# A minibinder against the EcoRII C-terminal domain

The target, a bacterial protein containing the C-terminal domain of the type II restriction endonuclease EcoRII, presents a hydrophobic helical face beside loops rich in charged residues. A 94-residue, three-helix minibinder covers this surface. Its first helix follows the loops, its second lies on the helical face, and its third reaches both.

Target sequence: MLWMNQEERLFRRLERHIVEKRLRDGFLNDEATDVDGFIKFSLSIQNRRKSRAGYALENHIEEIFIQNKILYNREARTENKSKPDFIFPHIDNYLDFDYPAKYLNMLAAKTTCKDRWRQILTEADRIPEKHLLTLEPGISENQTNEMIVQNVKLIVPSSLKESYTERQRSWLMNLNEFISILSRKQTIKIP

Starting binder: SKEKIEKQKKILKEILEDNKEEIKTLLKLAKKLKKGDKKLYTILLKIMDKVADKLIEKVSDAKTKEEVKKVAQQVNLFSQFLRSVKRDVESLLQ

Here is the predicted structure of the unmutated complex.
Amino acid sequence: MLWMNQEERLFRRLERHIVEKRLRDGFLNDEATDVDGFIKFSLSIQNRRKSRAGYALENHIEEIFIQNKILYNREARTENKSKPDFIFPHIDNYLDFDYPAKYLNMLAAKTTCKDRWRQILTEADRIPEKHLLTLEPGISENQTNEMIVQNVKLIVPSSLKESYTERQRSWLMNLNEFISILSRKQTIKIP
Amino acid sequence: SKEKIEKQKKILKEILEDNKEEIKTLLKLAKKLKKGDKKLYTILLKIMDKVADKLIEKVSDAKTKEEVKKVAQQVNLFSQFLRSVKRDVESLLQ
């Protein structure tokens, strides 16, 4: 599917010359590096990419958050080279230590988990309970028991819950339940 | 509190230094790209390195909570764009 992935690139082949000229004319002037102008340019490029991009799990989840008016940041960098897939309500709140940590959440999104879900344990140090969304059916009870011990809450789409045991289902969360938690936290006024 | 502001600024500088290390790596990778892509991504990454330096200065100069919040937003947006640039360079090398 390499030709489908070209739609997700920042620059199409036809745009390269025009963009190179804009970069040279607008940002290679040594007298002043325009941080604000560059950030605005980068947002414009990313917005065009998102409107052209092919479907991916993170894109689908982001659209659900937008439709439910959930505040979030996607792919933010935090401490220790950490890059959680989603931070709630914003990376600004996460980085502001006056903001109470109990109103912060994170979400990792993995189409399949296997053993790699453990990588999220070192993400977002301020947020002890990690949330993990997966499309993997039938994760073993040994793995979900380990998630419970490590304070990881597993989110699966409702259509996949039948592939999990009754014991697992009593603990699992669906995406709507996660959205309800986020929405409730985000409507609370914090001083 | 001033202590919490300084802790936030320290993390922001750490993020920007990590970004600069990644820009260096991507510049080396971009030299392996085909001529049109090589020229474009090399110019872009050089600009991003200068912007990262200016952001480090802005973090250092920020003194109020509001100033730190504003520069933190810029650092976040810069980092997200760098991740997208990284994906493009790596994909183009395949």

Every structure and outcome here is a computed prediction, plausible but untested by experiment. Each round mutates the running best, and only improvements are carried forward.

## Round 1: L12D

If you make L12D in this binder, predicted binding goes down. Leu12, in helix 1, only grazes the target's Leu95, and the variant cannot be placed reliably. A charge may disturb helix packing here, but the contacts do not settle the cause.

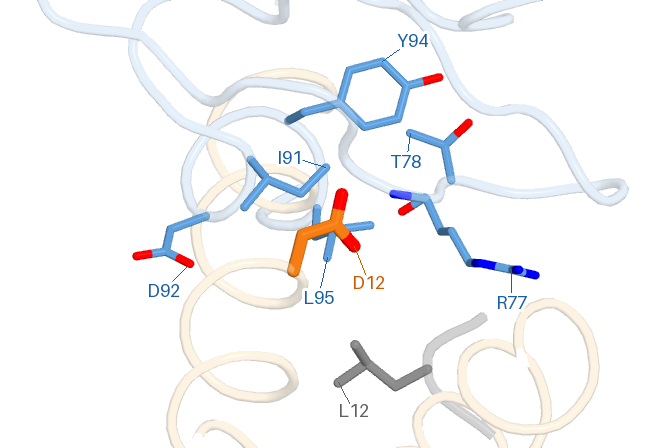
L12D, laid onto the earlier pose near target Ile91, Asp92 and Leu95, with the old side chain gray, the new one orange and target residues blue. In every panel, a dashed line is a polar contact in that particular model; some don't hold up in repeat predictions, and the text doesn't count them.

## Round 2: A72M+S84Q

The binder receives A72M+S84Q, and the predicted outcome is an improvement. In helix 3, Ala72 scarcely reaches the target's Asp92 and Leu95, whereas the longer methionine packs against both. Gln84 keeps serine's contact with target Leu10 and trades a hydrogen bond to Arg49 for packing on Gln46. Fuller packing probably helps, though neither mutation can be credited alone. Both enter the running best.

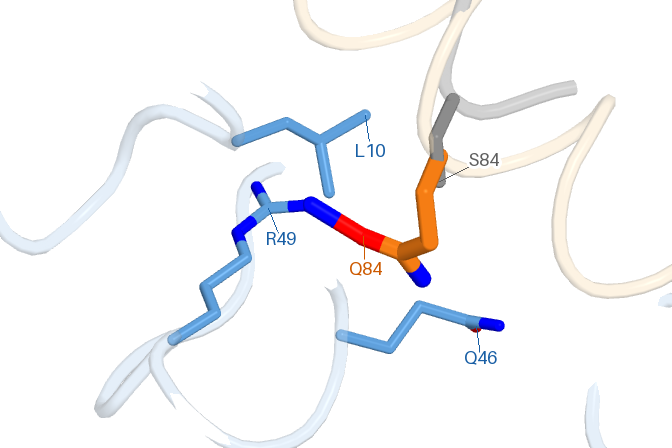
S84Q beside target Leu10, Gln46 and Arg49.

## Round 3: D18Y+K54Y

With D18Y+K54Y included, the binder is expected to track the running best closely. In helix 1, Tyr18 gives up a salt bridge to target Lys81 but lies against that residue and Arg77. In helix 2, Tyr54 covers target Thr33 and Val35, as lysine does. Gains and losses may cancel, and the pair is set aside.

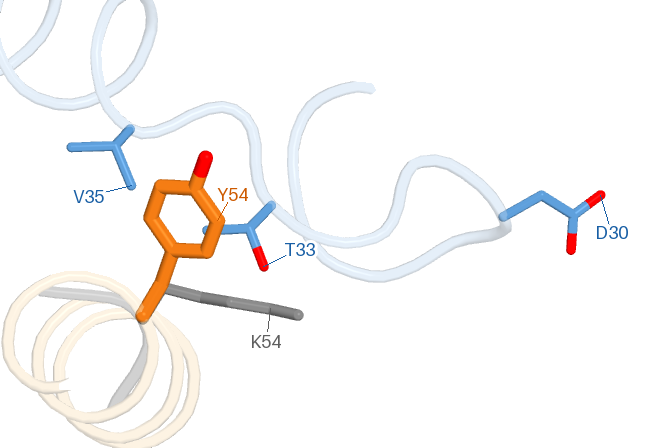
K54Y beside target Asp30, Thr33 and Val35.

## Round 4: Q8T+L92K

Make Q8T+L92K, and modelled binding falls. Thr8, in helix 1, keeps glutamine's hydrogen bond to the target's Leu95 backbone but loses its packing on Leu95 and Phe97. At the end of helix 3, Leu92 rests on target Arg9, while lysine instead sits near the like charge of Arg12. Repulsion may contribute, but the two effects cannot be separated.

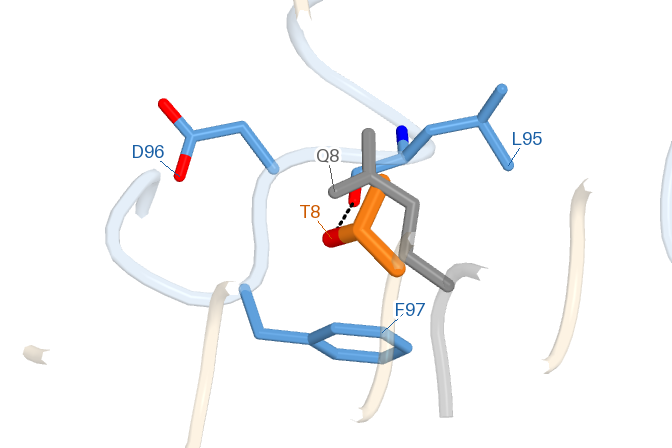
Q8T near target Leu95, Asp96 and Phe97.

## Round 5: Q73K+D88E

Helix 3 receives Q73K+D88E, and computed binding is essentially unchanged. Either residue at position 73 merely brushes target Asp92. Glu88 preserves the hydrogen bond to the target's Leu10 backbone and adds a salt bridge to Arg9, while the binder's Gln84 slips off Leu10. Surface salt bridges compete with water, which may limit the return. Neither mutation is kept.

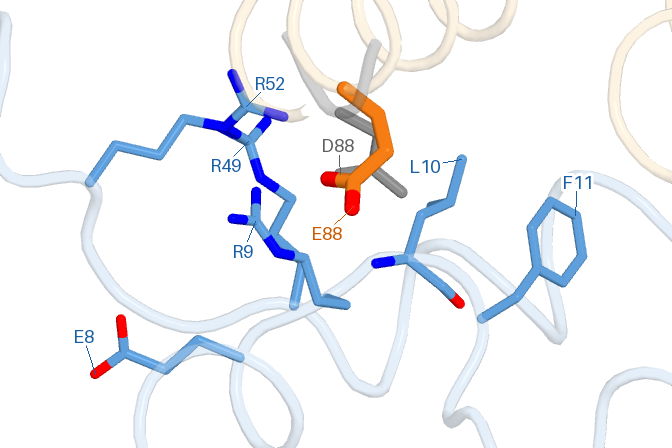
D88E among target Arg9, Leu10 and Arg49.

## Round 6: K54Q

As long as K54Q is included, the binder is predicted to underperform the running best. Glutamine holds on to target Val35 but leaves Thr33, and contacts elsewhere with target Asp92 and Leu95 lapse. Lysine and tyrosine each span Thr33 and Val35, so reach may matter more here than charge.

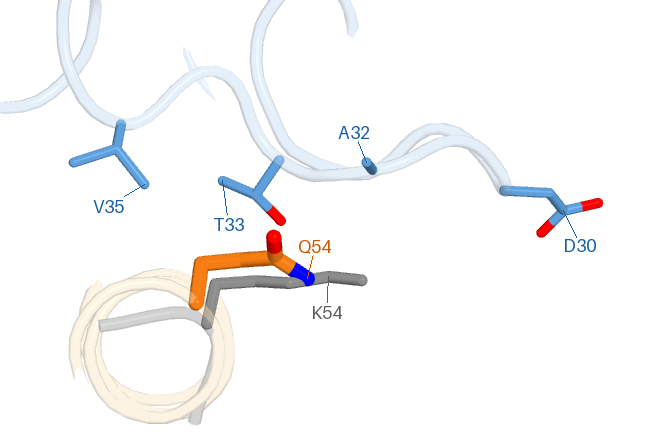
K54Q near target Thr33 and Val35.

## Round 7: Q8V+I47F

If you make Q8V+I47F, predicted binding drops sharply. Ile47, in helix 2, nestles among the target's Leu23, Phe27, Leu28 and Phe38, where an aromatic ring may be too bulky. Valine's side chain cannot replace the hydrogen bond from Gln8 to target Leu95. With no dependable pose for the variant, both explanations remain conjecture.

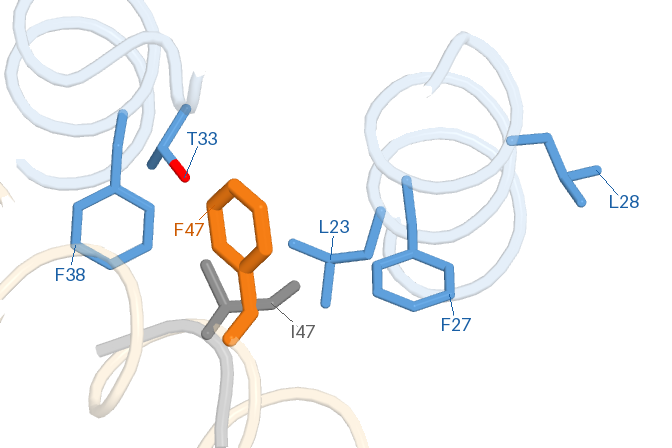
I47F with target Leu23, Phe27, Leu28 and Phe38.

## Round 8: K39S+L92W

The binder takes on K39S+L92W, and the modelled outcome is a decline. In helix 2, Ser39 offers target Glu20 a hydrogen bond in place of lysine's salt bridge and packing. Trp92 leans on target Arg9 as leucine does, finding no new partner. The missing charge pair is a possible cause, although distant contacts also loosen.

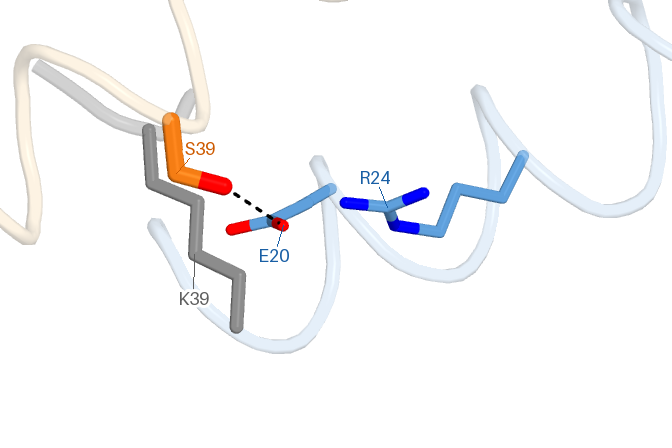
K39S beside target Glu20 and Arg24.

## Round 9: R83N

With R83N in place, the binder is expected to outbind the running best. Arg83, in helix 3, touches target Glu75 but lies near the positive Arg74. The smaller, neutral asparagine hydrogen-bonds to the Glu75 backbone and to Arg77, and the binder's Ser79 and Leu82 also settle against Arg77. Less repulsion and a closer fit probably explain the gain, and R83N is carried forward.

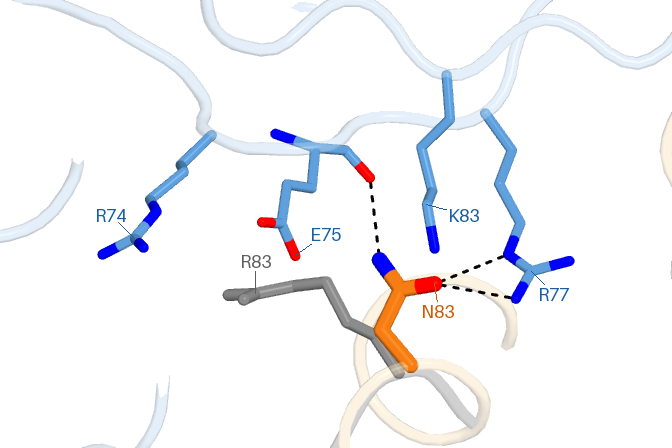
R83N among target Arg74, Glu75, Arg77 and Lys83.

## Round 10: Q84L+R87E

Make Q84L+R87E in helix 3, and computed binding falls steeply, leaving no trustworthy pose. In the running best, Gln84 touches target Leu10, while Arg87 rests on target Ala53 and pairs with Glu75, despite nearby Arg74. Glutamate could turn that pairing into repulsion, and leucine may suit its partly polar surroundings poorly. Either could be responsible.

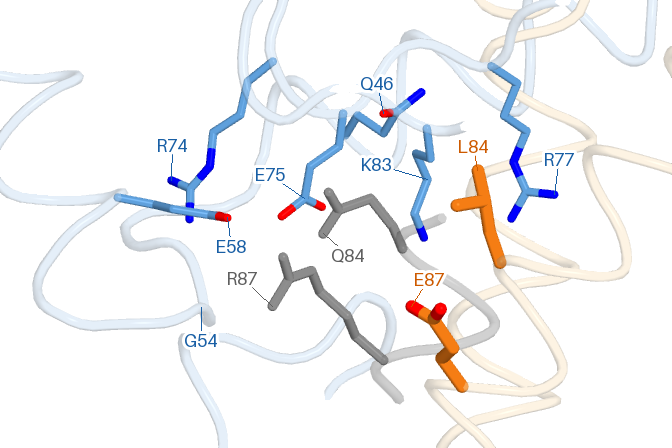
Q84L+R87E, laid onto the earlier pose near target Gln46, Glu58, Arg74 and Glu75.

## Round 11: E14R

Helix 1 receives E14R, and the predicted result is weaker binding. Glu14 lies against target Glu79 and hydrogen-bonds to the Asn80 backbone, whereas arginine finds no lasting partner. The backbone bond seems more useful than a positive charge near Glu79.

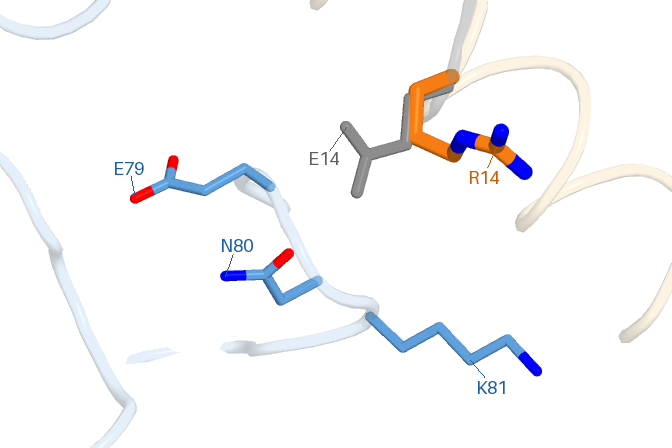
E14R near target Glu79, Asn80 and Lys81.

## Round 12: I11F+I15S

Carrying I11F+I15S, the binder is expected to fall far short of the running best. Ile11 packs against target Phe97, but phenylalanine meets Glu79 and Leu95 instead. Ile15 spans target Arg77, Thr78 and Leu95, while serine hardly reaches Arg77. The binder's Lys4, Gln8 and Glu14 also lose contacts, suggesting that the pair unseats helix 1.

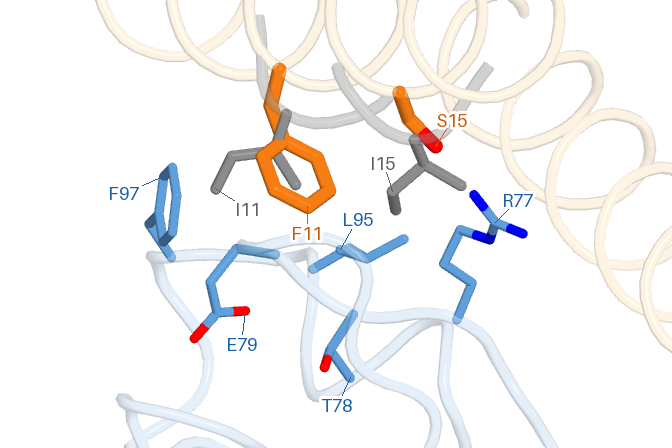
I11F+I15S with target Arg77, Thr78, Glu79, Leu95 and Phe97.

## Round 13: K50H

If you make K50H, modelled binding stays put. Lys50, in helix 2, skims the target's Leu28 and Thr33, and histidine skims only Thr33. The position appears peripheral, and lysine stays.

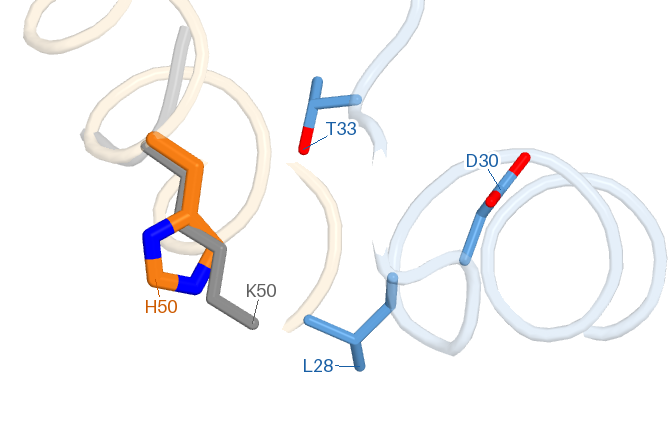
K50H beside target Leu28, Asp30 and Thr33.

## Round 14: I15E

The binder acquires I15E, and the computed outcome is a large decline. Glutamate keeps none of isoleucine's packing on target Arg77, Thr78 and Leu95, and the binder's Lys4 and Lys7 come away from target Phe97. This single mutation suggests that helix 1 needs a hydrophobic anchor here, even with an arginine nearby.

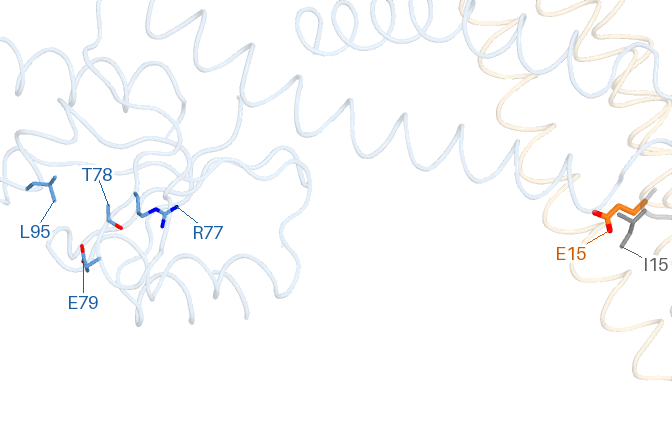
I15E with target Arg77, Thr78, Glu79 and Leu95.

## Round 15: Q8S+R87F

As long as Q8S+R87F is included, the binder is predicted to outbind the running best. Ser8 sheds glutamine's packing but retains the hydrogen bond to the target's Leu95 backbone. Phe87 gives up the salt bridge to target Glu75, removes a like charge from beside Arg74, and extends the contact at Ala53 to Leu2, Met4 and Gly54. Covering this nonpolar patch is a plausible benefit, though neither mutation is tested alone. Both are kept.

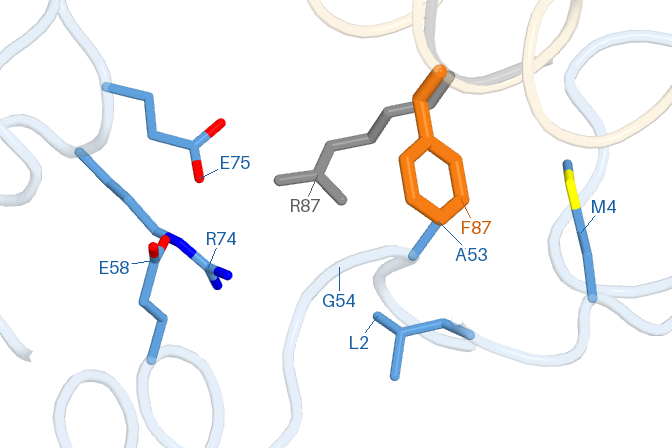
R87F among target Leu2, Met4, Ala53 and Gly54.

## The resulting design

The overall best carries Q8S+A72M+R83N+S84Q+R87F. It is predicted to bind far better than the starting design, with a confidently modelled interface.

Final binder: SKEKIEKSKKILKEILEDNKEEIKTLLKLAKKLKKGDKKLYTILLKIMDKVADKLIEKVSDAKTKEEVKKVMQQVNLFSQFLNQVKFDVESLLQ

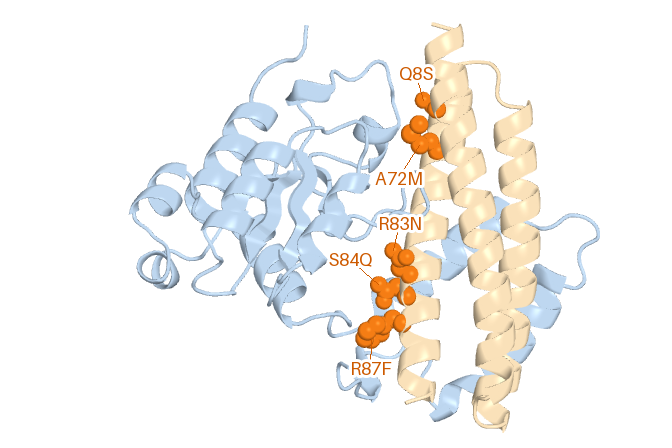
The final complex, with the target pale blue, the binder pale orange and the mutated side chains as orange spheres.

## What this target wants from a binder

The predictions favor a hydrophobic center. The binder's Leu40, Leu44 and Ile47 cover the face around target Phe11, Leu23 and Phe38, with the binder's Leu77 and Phe81 alongside, though most of this center is never mutated. In helix 1, they favor aliphatic residues at 11 and 15, a hydrogen-bonding side chain at 8 and glutamate at 14. In helix 2, they favor lysine at 39 and, at 54, enough reach to span target Thr33 and Val35.

In helix 3, neutral, polar Asn83 is the only gain isolated on its own. The long Met72, polar Gln84 and aromatic Phe87 each belong to a favored pair.

The predictions disfavor acidic residues at 12 and 15 and arginine at 14 and 83. Paired mutations cast less certain doubt on extra bulk at 47, a negative charge at 87 and replacing Leu92. An added salt bridge alone promises little, and close packing with hydrogen bonds to the target's backbone appears the better guide.